A histidine on a loop of dihydroneopterin aldolase from Hyphomicrobiales stands out at this binding site, where two helices of a 63-residue minibinder meet it. Every structure and every effect on binding described here is predicted by computation, not measured.

Target sequence: MNDVADKTMPRKGKQENAGGSAGVEAPRRDVIFVRDYVLDCEIGVYTNEKGVTQRVRISVDVEIDATDEALNDDIAHTFDYDVIINGVRDVALNGHINLTETIAEEIAAHCLAHPRAHLVKVKVEKLDKAPGSVGVEIVRQRVGS

Starting binder sequence: MSEAIKRVIALGYTPEELRRMAEETGSRLLFSAYFRSVFLRNKRRRRERNEREGYYERKRRAQ

The predicted pose of the binder on its target:
């Protein structure tokens, strides 16, 4: 199989006319996402934040390889957004967390452990700070892409 | 695939070793194991920090 060539590693090294190849177009990426998922999370570095939950809004976009499985209505080969939801809950609801960056990094690693995930964007917002929301947005991807 | 990743994790390689092996072979499984091992390591480090800071002690006393 040519799975080696299809892994994320060579994407950055494809300095080619990615969209202009004769008859074989550049690989397309689909995004599977969970957005605006609000949870009560124990987060923050200050003493008055320890042992107390705050509302956190989490959005995750995962880029995967587009495949013909969607055209065949075949769930067996698709990236399931439940993978994202389970990772978000496992990270956000598991003990005290000091930094929004920590939530974001752990969720990103969870998603990228899935073989089909190439790139993940994670946004984490604390909603109980005034005014508006504050947080972090990170992008992580497989090396070499 | 989840079971295959668990088996690789059970072998005891560091995340850095898994990364190197994945890069050398191009293996999707080893890249997945690398990211999974990073996730588990970060979770463990956070749990250990919380233990040092008495988080679980304070939570028990609050209940």

That histidine is the target's His96. The binder's third helix runs from the target's Ala113, past Glu106, to the His96 loop, and its fourth helix reaches the target's Glu42. Each design mutates the parent sequence, meaning the best binder so far, and is compared with it.

What does K59R, in the binder's fourth helix, do to binding?

Result: The mutation is predicted to be neutral. Arg59 forms the same salt bridge with the target's Glu42 as Lys59, so either positive side chain seems to serve. Binder Ser32 gains a hydrogen bond to target Arg142, and binder Arg36 a contact with Ala113, without net benefit. The parent sequence keeps lysine.

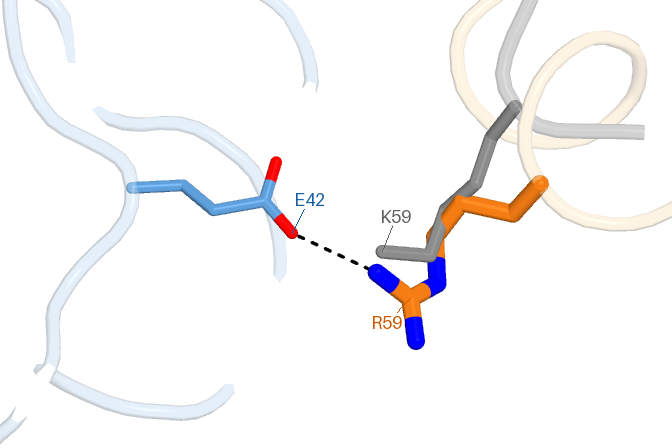
K59R beside target Glu42, with the old side chain gray, the new one orange and target residues blue. These views use one predicted model apiece and draw its polar contacts as dashes; some don't hold up in repeat predictions, and the text doesn't count them.

How does Y55R, in the same helix, fare?

Result: Predicted affinity decreases. Binder Tyr55 lies against the target's Glu42 and His96 and hydrogen-bonds to Glu42. With arginine, no reliable binding arrangement emerges. A flexible cation could pair with glutamate, but it probably cannot replace the ring's fit. Tyr55 stays.

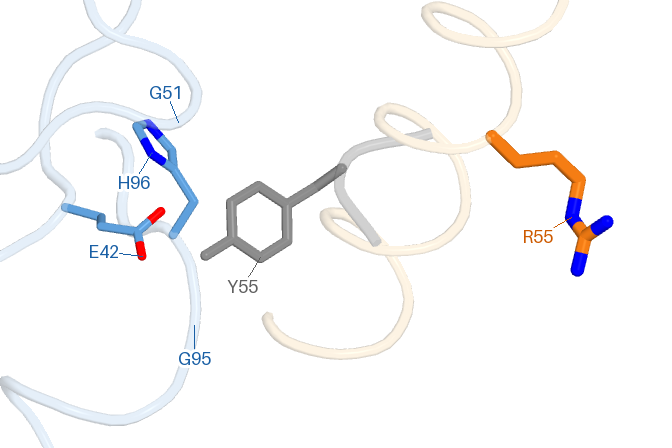
Y55R laid onto the parent's pose, near target Glu42, Gly95 and His96.

What happens with Y55F?

Result: This design is predicted to bind worse. Phenylalanine keeps the ring but lacks the hydroxyl that can bond to the target's Glu42, and again the binder cannot be placed with confidence. Together, the two substitutions suggest that the position needs both ring and polar tip, so tyrosine is retained.

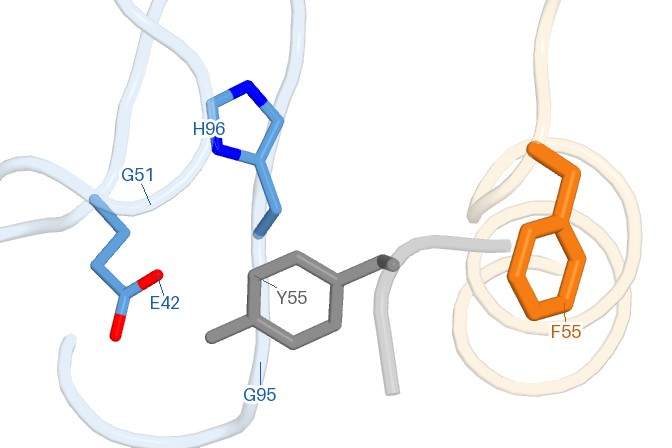
Y55F superposed on the parent's pose, with target Glu42, Gly95 and His96.

What is the effect of F39Y, in the binder's third helix?

Result: Predicted affinity increases. Phe39 touches the target's Val91, Glu106 and His110; Tyr39 keeps the latter two. Binder Val38 now meets target Ala109, and binder Arg46 bonds to the backbone of target Val91. The new hydroxyl has no evident bonding partner, so the benefit may come from a better-seated helix. F39Y enters the parent sequence.

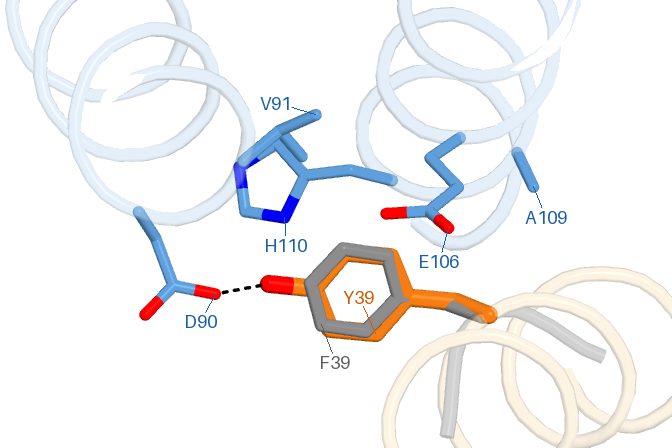
F39Y among target Val91, Glu106, Ala109 and His110.

How does binding respond to F35A, one turn earlier?

Result: The mutation is predicted to be strongly deleterious. In the parent, Phe35 covers a nonpolar patch formed by the target's Ala109, Leu112 and Ala113. Alanine's methyl group is probably too small to cover it, and no dependable model of the complex results. The mutation is dropped.

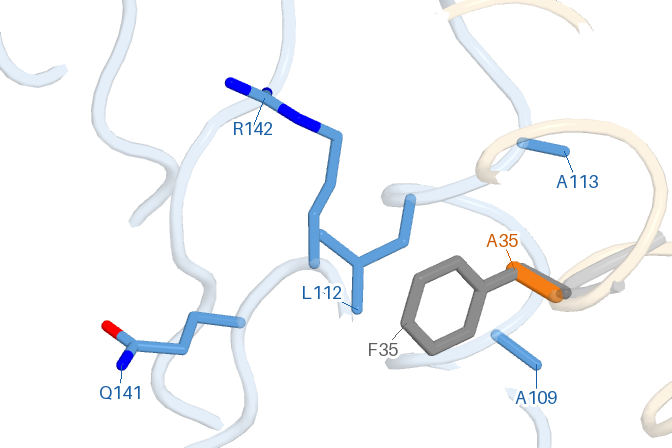
F35A facing target Ala109, Leu112 and Ala113.

What does E53Q, near the end of the third helix, do?

Result: It is expected to reduce affinity. Binder Glu53 forms a salt bridge with the target's Lys50, whereas the similarly sized but uncharged glutamine finds no lasting partner, which suggests that the charge matters. Binder Tyr39 picks up target Val91, but other contacts lapse, including Val38 with target Ala109 and Asn50 with target His96. Glu53 stays.

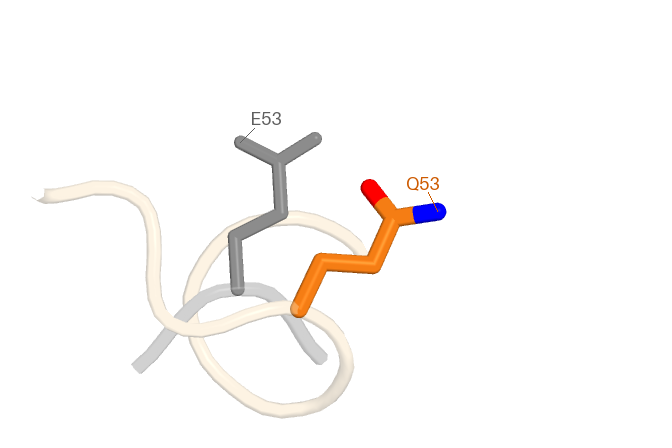
E53Q with the parent laid onto the new pose, and no target residue near enough to draw.

And R49Q, a turn back along that helix?

Result: The design is predicted to bind worse. In this parent, Arg49 donates a hydrogen bond to the backbone of the target's His96. Glutamine can also donate hydrogen bonds, but it holds no steady contact, perhaps because it is shorter. Binder Val38 loses target Ala109 too. Arginine is kept.

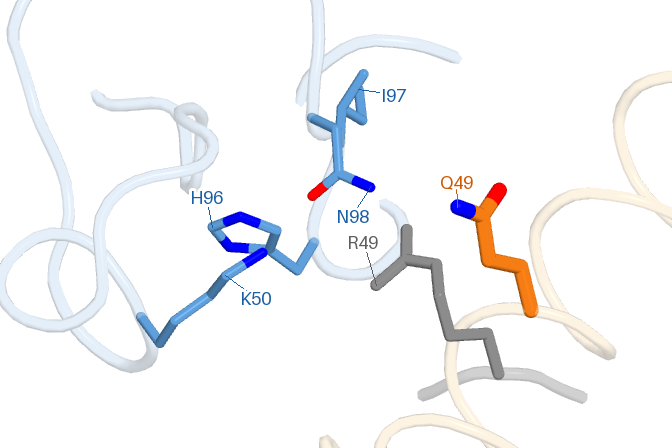
R49Q near target Lys50, His96, Ile97 and Asn98.

What follows from K59H, in the fourth helix?

Result: Predicted affinity decreases. The salt bridge from binder Lys59 to target Glu42 disappears with nothing in its place, and binder Val38 leaves target Ala109. Histidine is shorter and mostly uncharged at neutral pH. Since arginine is tolerated here, the position appears to need a long, positive side chain. Lys59 remains.

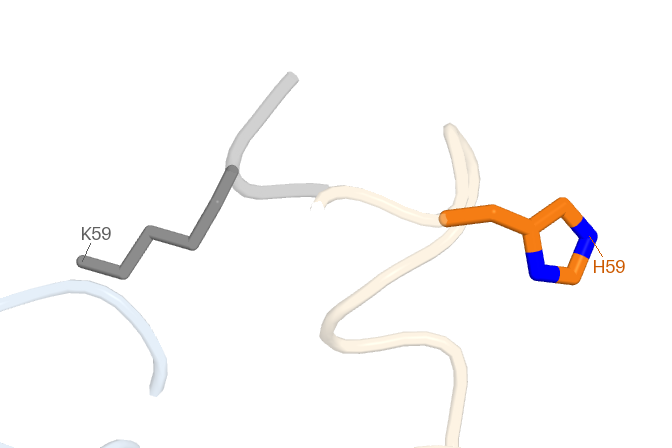
K59H with the parent superposed on the new pose, and no target residue within drawing range.

How does F35Y, in the third helix, compare with the parent?

Result: It is expected to enhance affinity greatly. Like Phe35, Tyr35 rests on the target's Leu112 and Ala113, but it exchanges Ala109 for Arg142 and Val143 and hydrogen-bonds to the Val143 backbone. Binder Arg19 and Phe31 join in, touching target Val143 and Gly144 respectively, although binder Val38 loses Ala109. The hydroxyl plausibly fastens the target's C-terminal segment against the binder, widening the interface. F35Y is carried forward.

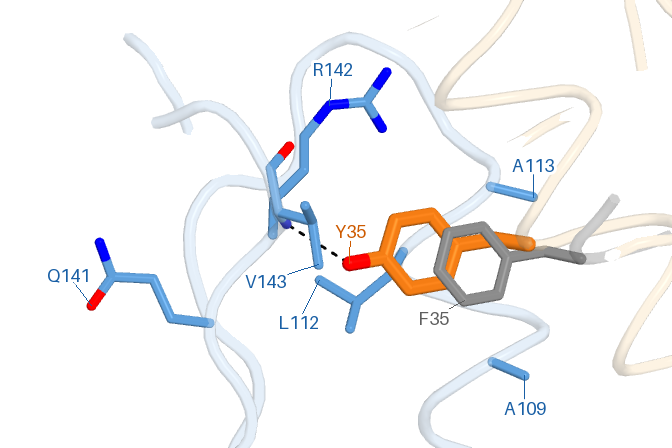
F35Y with target Leu112, Ala113, Arg142 and Val143.

What does N42A, midway along the third helix, do?

Result: The mutation is predicted to be beneficial. Binder Asn42 touches the target's Glu106 without hydrogen-bonding to it, and alanine keeps that contact. Binder Tyr39 gains target Ala109, and binder Tyr55 recovers its intermittent bond to target Glu42. Alanine favors helices and avoids burying an unpaired amide, either of which could explain the gain. N42A joins F35Y+F39Y in the parent sequence.

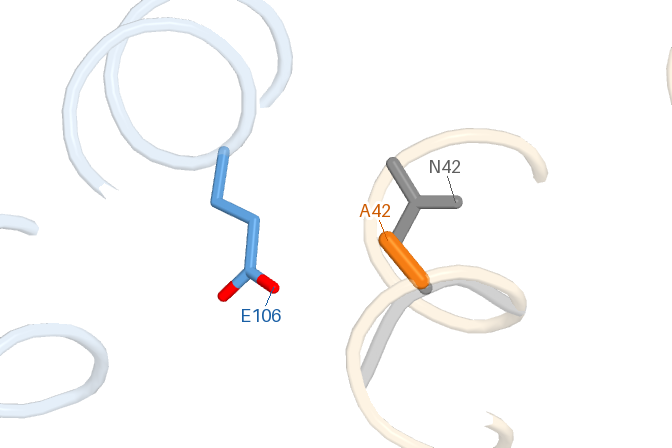
N42A opposite target Glu106.

What is the outcome of R28K, early in the third helix?

Result: Predicted affinity decreases sharply. Binder Arg28 hydrogen-bonds to the backbone of the target's Pro115, and its own backbone bonds to target Arg142, despite their neighboring positive charges. Lys28 only grazes target Val143, and the binder sits differently. Charge is conserved, so arginine's reach and bonding geometry are the likely requirements. Arg28 stays.

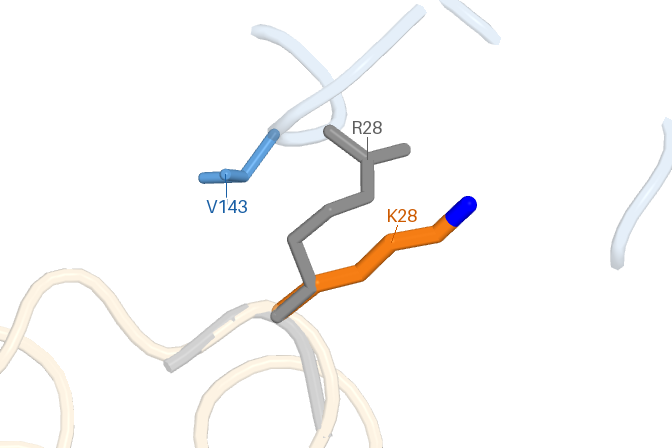
R28K near target Val143, with the parent laid onto the new pose.

How does N50Q, late in that helix, fare?

Result: The design is predicted to bind much worse. Binder Asn50 nestles against the target's His96 and bonds to its backbone. Glutamine carries the same amide one carbon farther out, yet it makes no stable contact and the binding arrangement changes. The spacing here seems to be exacting, and asparagine is retained.

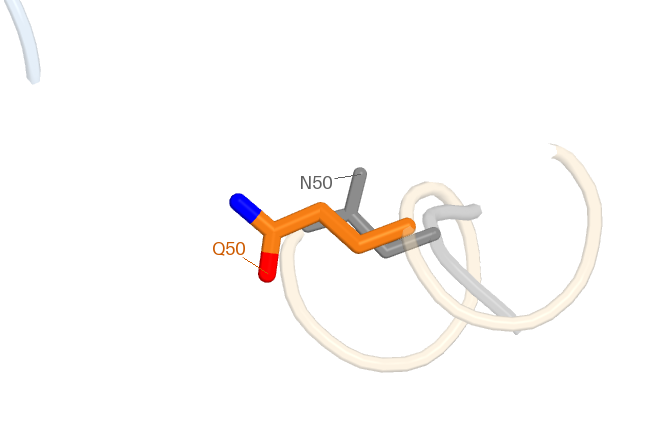
N50Q with the parent overlaid on the new pose, and no target residue close enough to show.

What about E24A, in the binder's second helix?

Result: Predicted affinity is essentially unchanged. Neither Glu24 nor Ala24 keeps in contact with the target, which probably explains why removing the charge matters so little. The parent sequence stands.

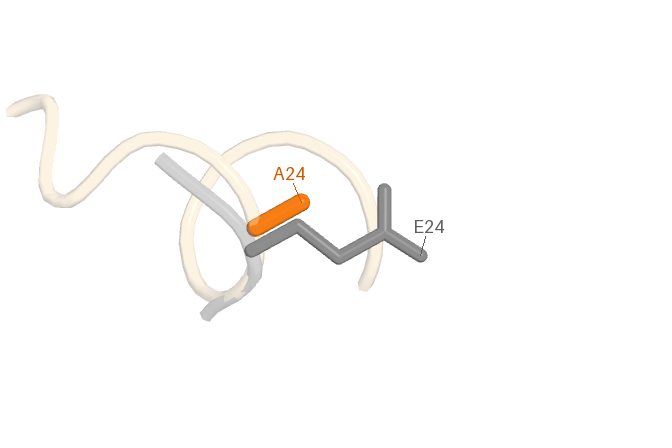
E24A, with no target residue near enough to be drawn.

What does R36M, in the third helix, do to binding?

Result: It is predicted to be neutral. Arg36 just brushes the target's Ala113, while the nonpolar methionine settles against it. The closer contact brings no clear gain, suggesting that this position is peripheral. The mutation is not adopted.

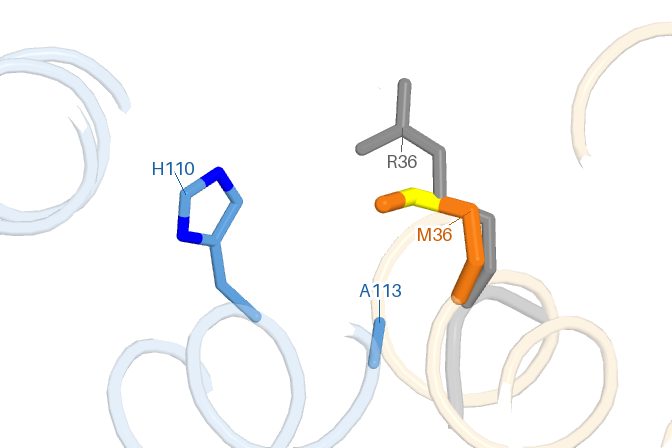
R36M beside target His110 and Ala113.

How does binding respond to R46A, farther along that helix?

Result: The mutation is expected to reduce affinity severely. Binder Arg46 forms a salt bridge with the target's Glu106, bonds to the backbones of Val91 and Asn94, and lies against Ile97. Alanine can do none of this: it only skims target Asp90 and Asn94, and the binder shifts. Arg46 appears to be an anchor linking the target's helices and loop, and it stays.

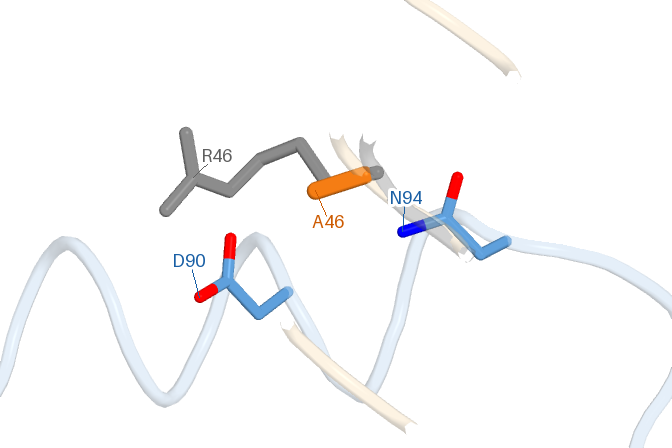
R46A near target Asp90 and Asn94, with the parent laid onto the new pose.

What happens with Y39E, also in the third helix?

Result: A large decrease in affinity is predicted. Binder Tyr39 spreads over the target's Glu106, Ala109 and His110. Glutamate touches and hydrogen-bonds to His110, but gives up the other contacts and brings a negative charge close to target Asp90. Repulsion and the missing ring probably outweigh the new bond. Tyr39 is kept.

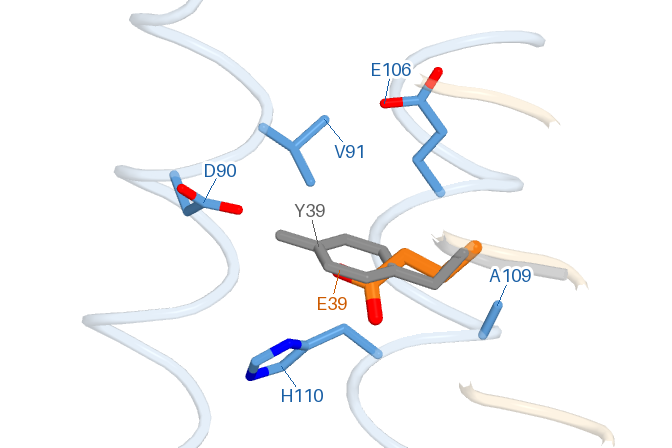
Y39E among target Asp90, Glu106, Ala109 and His110.

What is the effect of Y35M, one turn earlier?

Result: This design is predicted to bind worse. Methionine covers the target's Ala109, Leu112 and Ala113, but cannot reproduce the bonds that Tyr35 now makes to the backbones of target Gln141 and Val143. Binder Arg19 and Phe31 lose Val143, and Phe31 also trades target Gly144 for Arg142. Nonpolar bulk seems to satisfy the patch, while holding the C-terminal segment takes the hydroxyl. Tyr35 stays.

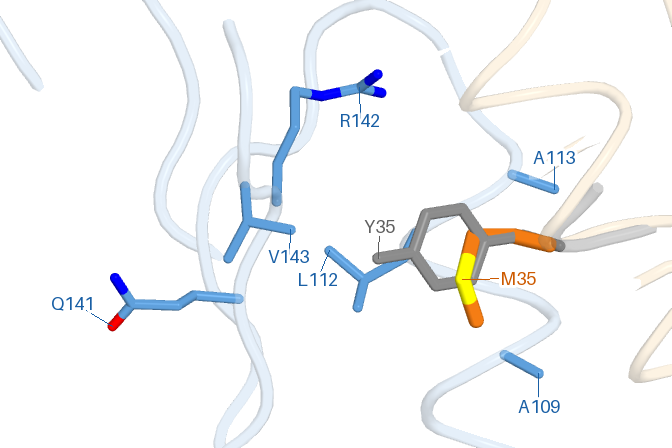
Y35M with target Leu112, Ala113, Gln141 and Val143.

How does V38I, in the same helix, fare?

Result: Predicted affinity stays about level. Binder Val38 sits against the target's Ala109, whereas the larger isoleucine makes only glancing contact, so the extra carbon appears to add nothing. Binder Tyr55 loses its bond to target Glu42 without clear cost, a reason not to credit that bond alone for the tyrosine's value. Valine remains.

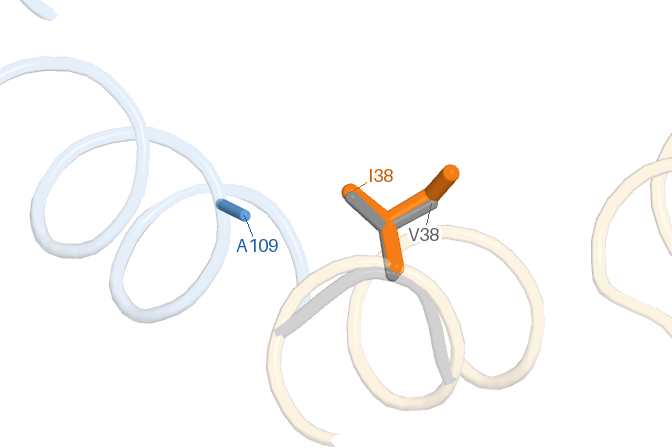
V38I next to target Ala109.

The best design overall is F35Y+F39Y+N42A. It is predicted to bind far better than the starting binder, and its interface is modelled with confidence.

Final binder sequence: MSEAIKRVIALGYTPEELRRMAEETGSRLLFSAYYRSVYLRAKRRRRERNEREGYYERKRRAQ

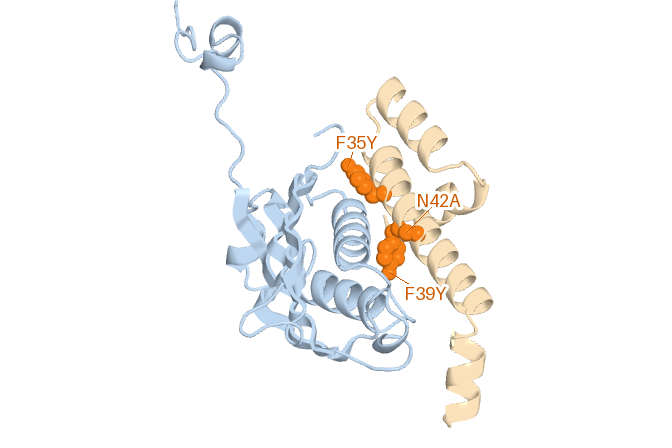
The final complex, with the target pale blue, the binder pale orange and the side chains changed from the start as orange spheres.

For this target, the predictions favor tyrosine at binder position 35, covering target Leu112 and Ala113 while bonding to the Gln141 and Val143 backbones. They favor another tyrosine at 39, over target Glu106, Ala109 and His110, with a small alanine at 42. Binder Arg28 and Arg46 secure target backbone groups, and Arg46 also pairs with Glu106. Around the target's His96, the preferred binder residues are Arg49, Asn50 and Tyr55. Binder position 53 needs a negative charge for target Lys50, and position 59 a lysine or arginine for target Glu42. Positions 24, 36 and 38 tolerate the changes tried.

The predictions argue against shrinking binder positions 35 or 46, placing an acid near target Asp90, or neutralizing the salt bridges. They also discourage seemingly conservative swaps where fit appears precise: lysine at 28, glutamine at 50 and phenylalanine at 55.